Designing a minibinder against a nuclear transport factor 2 family protein

The target is a nuclear transport factor 2 family protein from Actinomycetota, or possibly one domain of it.

Target sequence: MTTTINLEATVDTWLQAYGETDAAARTALIEQVWAPEGVLVDPPFTGTGHAEIAALAGAAQGQFPGHTFRRTSELDAHHDLARYTWELVGPDGTVAVAGTDVVLVGGDGKLQYVAGFFGEPAARAA

The binder has 94 residues and starts as: SAKKALKEYYEVIKEIYEKYIEKDEKVSKEEVKELLKKAYEEVLEKVKDDPRVTFLVKFIYDVFIEVIKDDEGEDTLSEDDIKFMKRILEDVFR

Co-folded model of the target and the binder:
């Protein structure tokens, strides 16, 4: 049986959940794209499962009202892994935060693990 | 240190954990909201001169409030809720 995975839509739906101000609608988006035991590592915090991930997303929305995430790169994917860059953009178009996610996708096309990194890695010391 | 600055949150979560796990008592969401609000205000006053710690304190409070809201229709916290709140605090002390 061949399973079709639309990872771009999955990632973009996850990023959309941060911008969703209605808590029930935000949870619905998370349930759509996250495995039930999926793990979000969004420094310094971790969340496991839909309820915890929704709580972290809700807190982030509260800290950045009117802000939305946008994906700023194509997916760089191989096997069940992908990475992409993103920006957290305010209502005036100002970029508040930028970073990179690395994701692991299950055979059902849902997110199993998402690890976020803010900014750019520091240059190697001389 | 971040652990010292977050002492009030830690004491609230410890009290909740003791009631639920050690005393087998249900933990009222309304009571928890009151305790967390008091702890939040006290912690903010102590750390108001450090923007990074202030951001962390506010984010942790918002997560705790989201946890309480997630179980609308229930008037007590679940064990999973209490464990998550405890892990949030532990994550900052890595």
């Amino acid at each position: 049986m061949t399973t079709t995975i639309n990872l771009e839509a999955t990632v973009d739906t996850w990023l959309q959940a941060y911008g969703e101000t209605d808590a029930a609608a935000r949870t619905a988006l998370i349930e759509q794209v996250w495995a039930p035991e999926g793990v979000l590592v969004d420094p310094p915090f971790t969340g496991t499962g839909h309820a915890e991930i929704a709580a972290l997303a809700g807190a982030a929305q509260g800290q950045f009202p009117g802000h939305t995430f946008r994906r700023t790169s194509e997916l760089d994917a191989h096997h069940d892994l992908a990475r992409y860059t993103w920006e957290l953009v305010g209502p005036d178009g100002t970029v508040a935060v930028a970073g990179t996610d690395v994701v692991l996708v299950g055979g059902d096309g849902k997110l199993q693990y998402v690890a976020g990194f803010f900014g750019e890695p520091a240059a190697r010391a001389a | 240190s971040a652990k010292k600055a977050l002492k009030e949150y830690y004491e609230v979560i410890k009290e909740i954990y003791e009631k639920y796990i050690e005393k087998d008592e249900k933990v009222s969401k309304e009571e928890v909201k009151e305790l967390l609000k008091k702890a939040y205000e006290e912690v903010l006053e102590k750390v108001k001169d450090d923007p990074r710690v202030t951001f962390l304190v506010k984010f942790i409070y918002d997560v705790f409030i989201e946890v309480i809201k997630d179980d609308e229709g229930e008037d007590t916290l679940s064990e999973d809720d209490i464990k998550f709140m405890k892990r949030i605090l532990e994550d900052v002390f890595r």

The target's site combines hydrophobic F45, on a strand, with a helical surface of L56 and the small residues A51, A55, G58 and A59. Its R26, E52 and Q63 offer polar partners. Every structure here is computed, and every verdict on binding comes from a prediction, not a measurement.

Initially, binder helices 3 and 4 gather L56, F59, I60, I88, D91 and V92 around target F45, while binder V63 and F84 rest on target L56. Binder E66 and R87 form salt bridges with target R26 and E52, respectively. Each variant mutates the incumbent, the best binder so far.

The first variant has F to I at positions 59 and 84, and its predicted binding is far weaker than the starting design's. F59 lies against target F45, A59, A60 and Q63, and F84 against target E52 and L56. With both rings replaced, no reliable complex emerges, and neither mutation can be blamed alone.

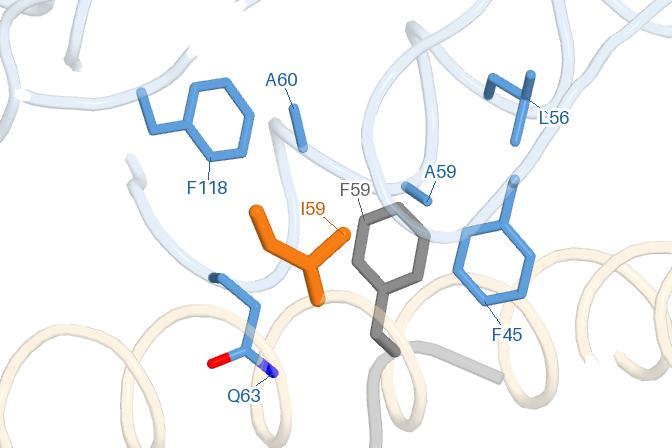
F to I at position 59 near target F45, A59 and Q63, with the old side chain gray, the new one orange and target residues blue. The close-ups each come from a single predicted structure, whose polar contacts are dashed; only those that persist from model to model count as bonds in the text.

Modelling K to N at position 58 with D to N at position 62 suggests far better binding. Position 58 still grazes target Q63, and position 62 still touches target A59 and hydrogen-bonds to Q63. The backbone of binder F59 gains a hydrogen bond to Q63. Neutral amides may suit this uncharged patch, and the pair is carried forward.

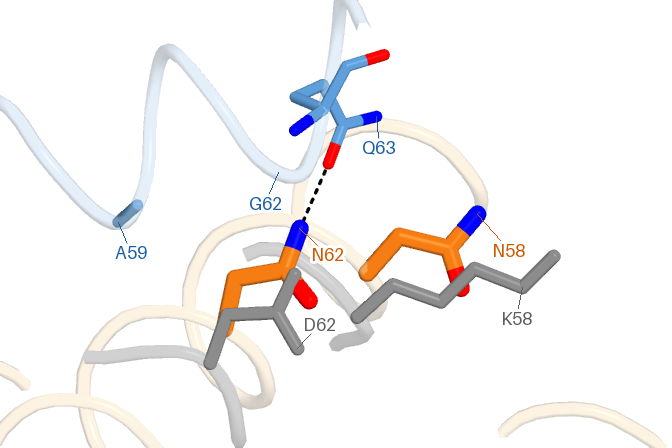
K to N at position 58 and D to N at position 62, with target A59, G62 and Q63.

What E to A at position 66 and K to E at position 69 do is reduce predicted binding. Binder K69 no longer puts a like charge near target R26, but A66 loses the R26 salt bridge and the contact with target G58, which probably outweighs any relief.

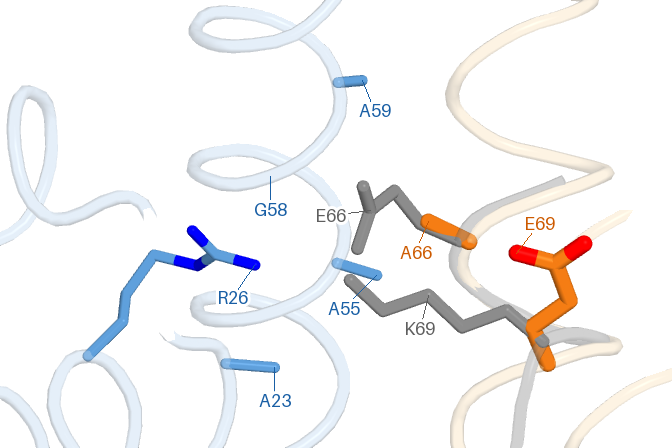
E to A at position 66 and K to E at position 69, with target R26, A55 and G58.

Relative to the incumbent, F to I at position 84 makes the modelled interaction far weaker. Isoleucine keeps target E52 but loses target L56, and new contacts elsewhere do not compensate. The ring apparently covers hydrophobic surface that a shorter, branched side chain cannot reach.

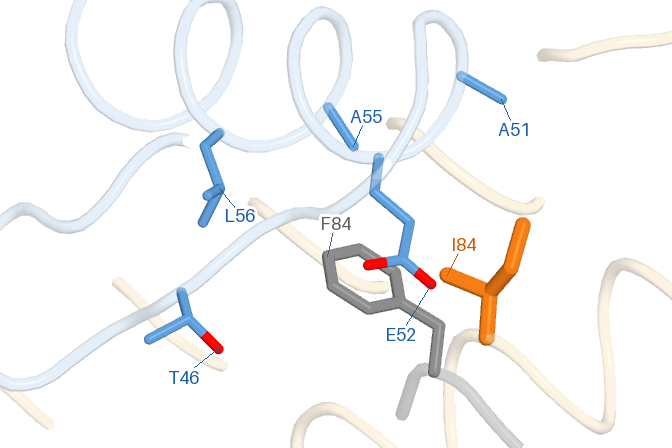
F to I at position 84, with target E52 and L56.

The next variant has N to F at position 62 and D to N at position 91, and its predicted binding is weaker. F62 spreads over target A59, G62 and Q63 but gives up the Q63 hydrogen bond, while N91 loses the hydrogen bonds to target T46. Extra packing seems a poor trade for them.

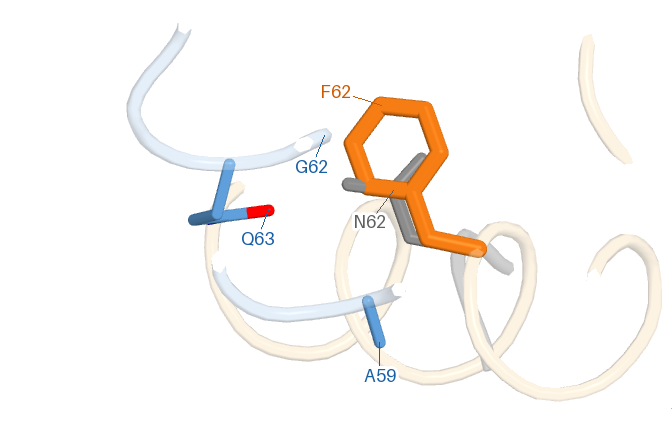
N to F at position 62, with target A59, G62 and Q63.

Modelling N to Y at position 62 with F to Q at position 84 suggests far poorer binding. The binder cannot be placed with confidence. Replacing both the amide that bonds to target Q63 and the ring on target L56 plausibly undermines both helices' hold.

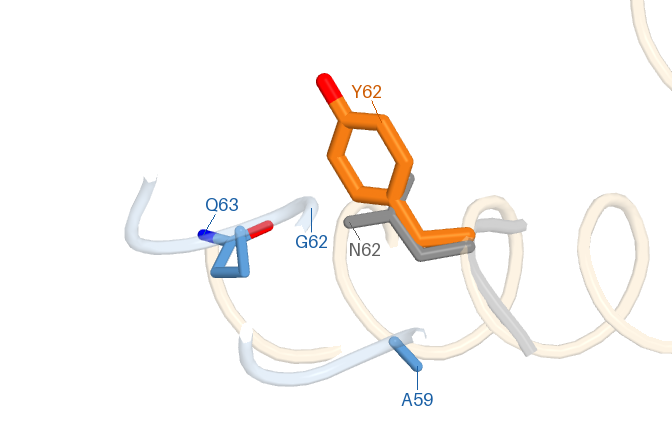
N to Y at position 62, with target A59, G62 and Q63.

The computed effect of I to F at position 60 with F to L at position 84 is to reduce binding sharply. There is no dependable structure to inspect, but F60 may crowd target F45, and L84 may cover target L56 less well.

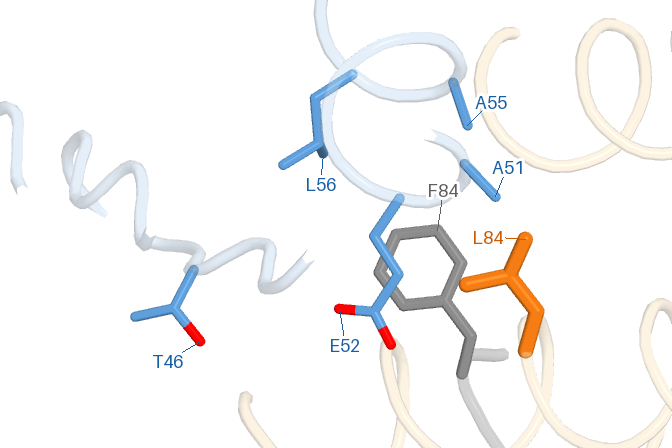
F to L at position 84, with target E52 and L56.

Against the incumbent, R to L at position 87 makes the predicted interaction weaker. The salt bridge to target E52 disappears, and leucine merely brushes target T46, apparently offering little in exchange.

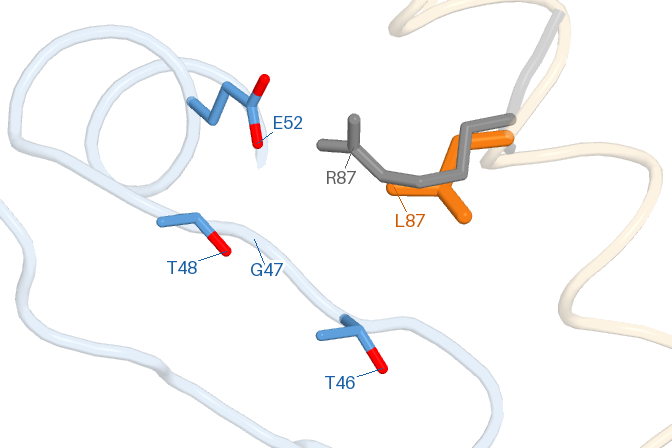
R to L at position 87, with target T46 and E52.

For the variant with I to M at position 60, predicted binding is weaker. Both side chains rest on target F45, and binder L56 even gains a contact with target P44, so the contacts do not explain the loss.

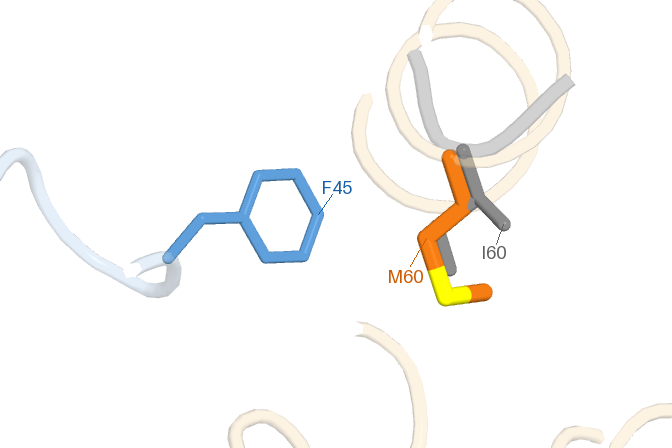
I to M at position 60, with target F45.

Modelling V to M at position 43 with F to L at position 59 suggests better binding. Position 43 has no lasting target contact before or after. L59 lets go of target A60 but keeps F45, A59 and Q63. Binder V63 now meets target F45 and L56, and the backbone of binder F55 bonds to target Q63, although binder L56 and D91 leave F45. The smaller leucine may let helix 3 settle closer, but M43 could contribute. Both mutations enter the incumbent.

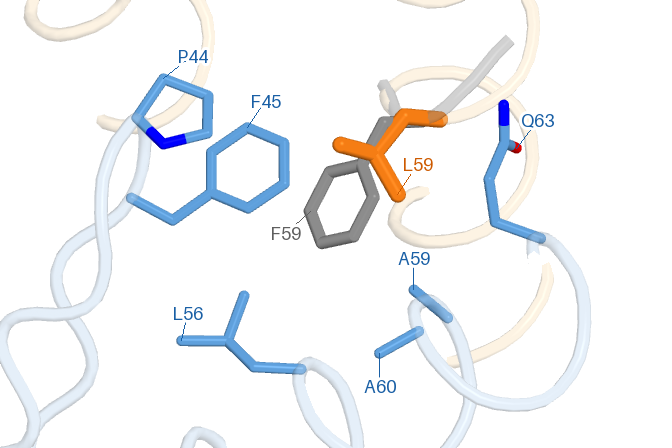
F to L at position 59, with target F45, A59, A60 and Q63.

What L to F at position 59 and E to I at position 66 do is lower predicted binding. The ring regains target A60, but binder V63 loses target F45 and L56. I66 lies along the target helix without a charge to pair with R26. Either change could be costly.

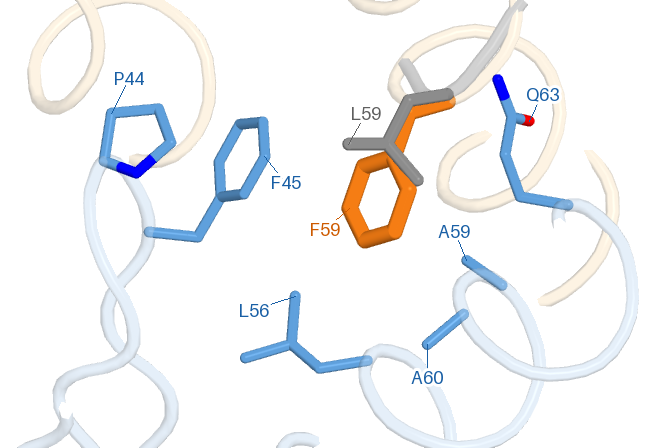
L to F at position 59, with target F45, L56 and A60.

Relative to the incumbent, R to Y at position 87 makes the computed interaction far weaker. No convincing bound arrangement appears. Tyrosine cannot form the salt bridge with target E52, and its rigid ring may also fit badly.

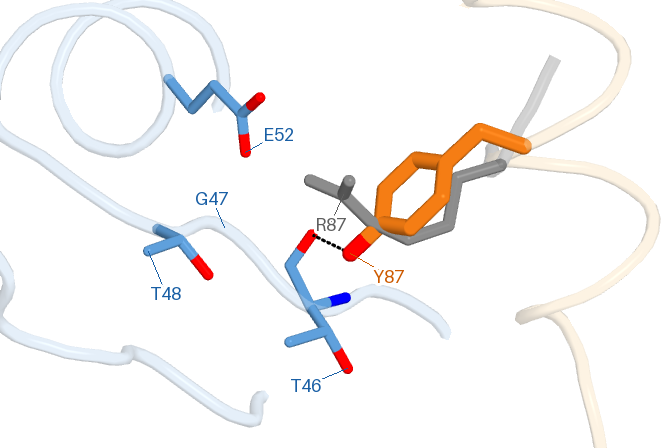
R to Y at position 87, with target T46 and E52.

The next variant has E to Y at position 66, and its expected binding is far weaker. Its placement is uncertain, but a bulky neutral ring presumably suits this spot beside target R26 less than a carboxylate does.

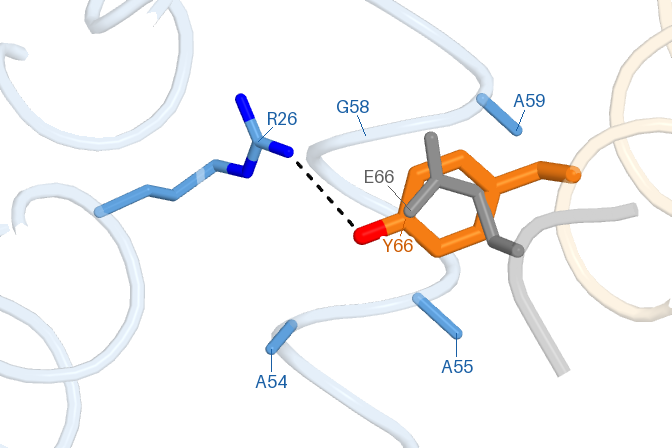
E to Y at position 66, with target R26, A55 and G58.

Modelling L to I at position 56 with E to A at position 66 suggests far poorer binding. Binder position 56 loses its light touch on target P44, and A66 retains only target A55. The missing R26 salt bridge is a likely contributor, though its share is not isolated.

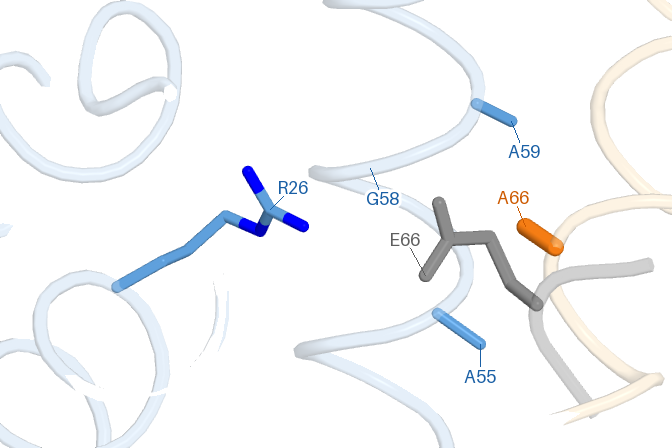
E to A at position 66, with target R26, A55 and G58.

The predicted effect of N to L at position 58 with F to Y at position 84 is to cut binding sharply. The model gives no trustworthy complex. Since N58 only skims target Q63, suspicion falls more on the added hydroxyl near target E52 and L56.

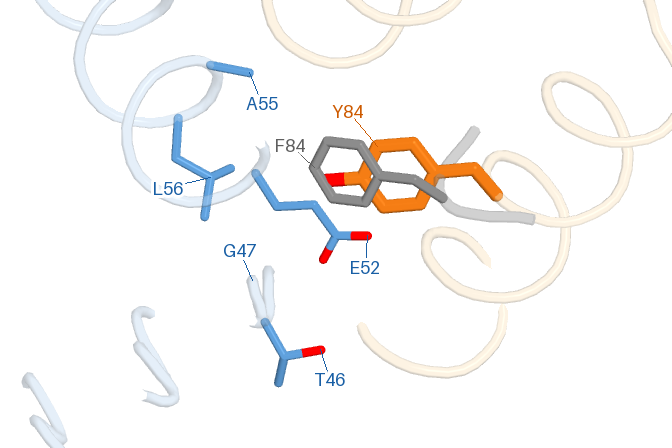
F to Y at position 84, with target E52 and L56.

Compared with the incumbent, I to L at position 60 plus E to N at position 66 makes the modelled interaction weaker. L60 stays on target F45, and N66 on target A55 and G58. With packing preserved, the lost R26 salt bridge is a plausible cause.

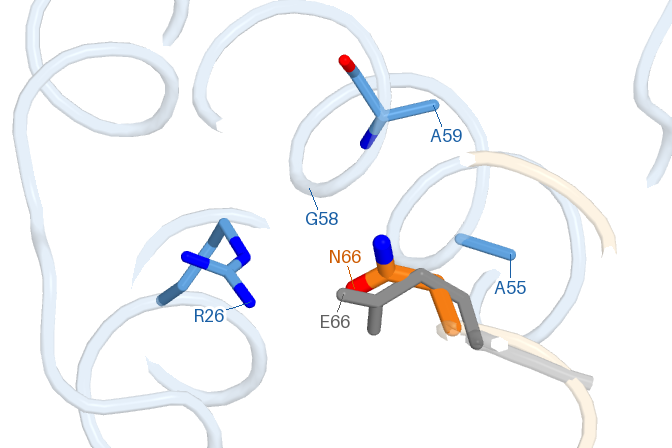
E to N at position 66, with target R26, A55 and G58.

For the variant with N to M at position 62 and F to Y at position 84, predicted binding is far weaker. M62 forfeits the hydrogen bond to target Q63. Y84 bonds to the backbone of target T46 and touches G47 but leaves target L56, suggesting that its hydroxyl draws the ring off its hydrophobic seat.

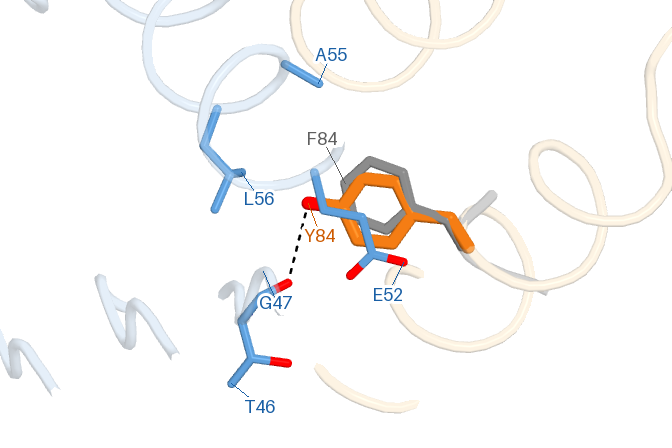
F to Y at position 84, with target T46, G47, E52 and L56.

Modelling D to L at position 70 suggests better binding. The aspartate has no steady partner on the target, whereas leucine reaches target A51, apparently extending the hydrophobic interface. Binder E66 also gains target A59, and binder V92 gains target P44. This variant becomes the incumbent.

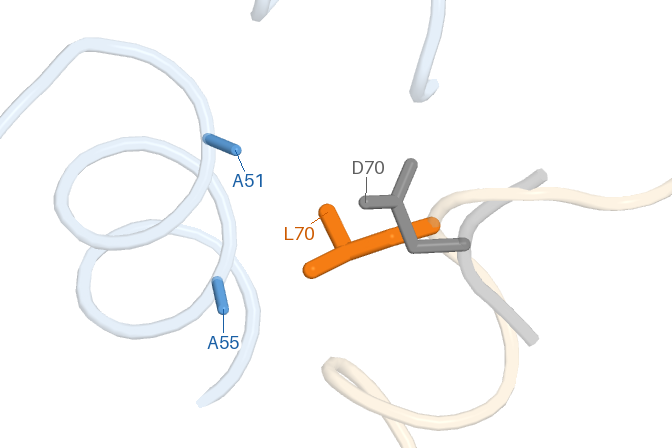
D to L at position 70, with target A51 and A55.

What L to F at position 59 and F to L at position 84 do is greatly reduce predicted binding. No reliable complex results. The swap may put excess bulk beside target F45 and too little on target L56.

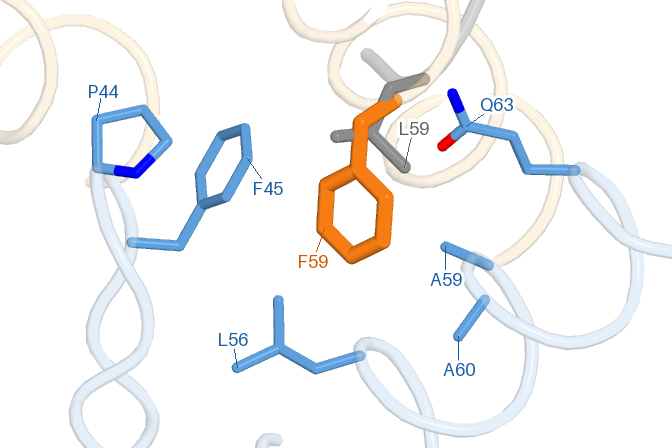
L to F at position 59, with target F45, L56 and Q63.

The best design overall carries M43, N58, L59, N62 and L70. Its interface is modelled with confidence, and it is predicted to bind far better than the start.

Final sequence: SAKKALKEYYEVIKEIYEKYIEKDEKVSKEEVKELLKKAYEEMLEKVKDDPRVTFLVNLIYNVFIEVIKLDEGEDTLSEDDIKFMKRILEDVFR

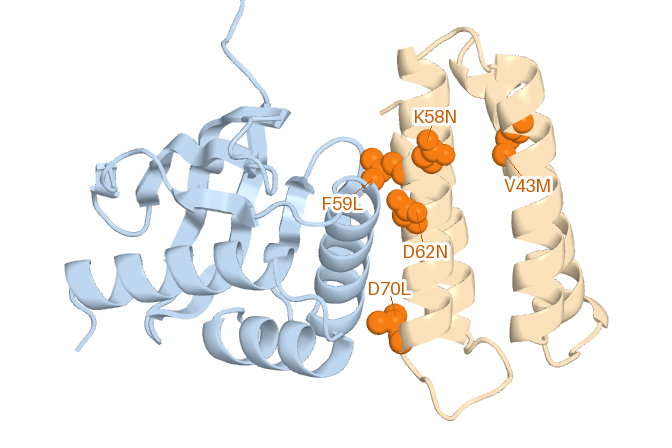
The final complex, with the target pale blue, the binder pale orange and side chains that differ from the start as orange spheres.

The predictions favor a hydrophobic core of binder L59, I60, V63, I88 and V92 around target F45, with phenylalanine at position 84 on target L56 and leucine at position 70 on target A51. Around that core they favor polar partners: binder E66 for target R26, binder R87 for target E52, and binder N62, introduced together with N58, for target Q63, which also bonds to the binder backbone.

They argue against replacing F84 with isoleucine, I60 with methionine, or either salt-bridging residue with a neutral one. Paired mutations add less direct warnings against other replacements for F84, bulky residues at position 62 and a return to phenylalanine at position 59.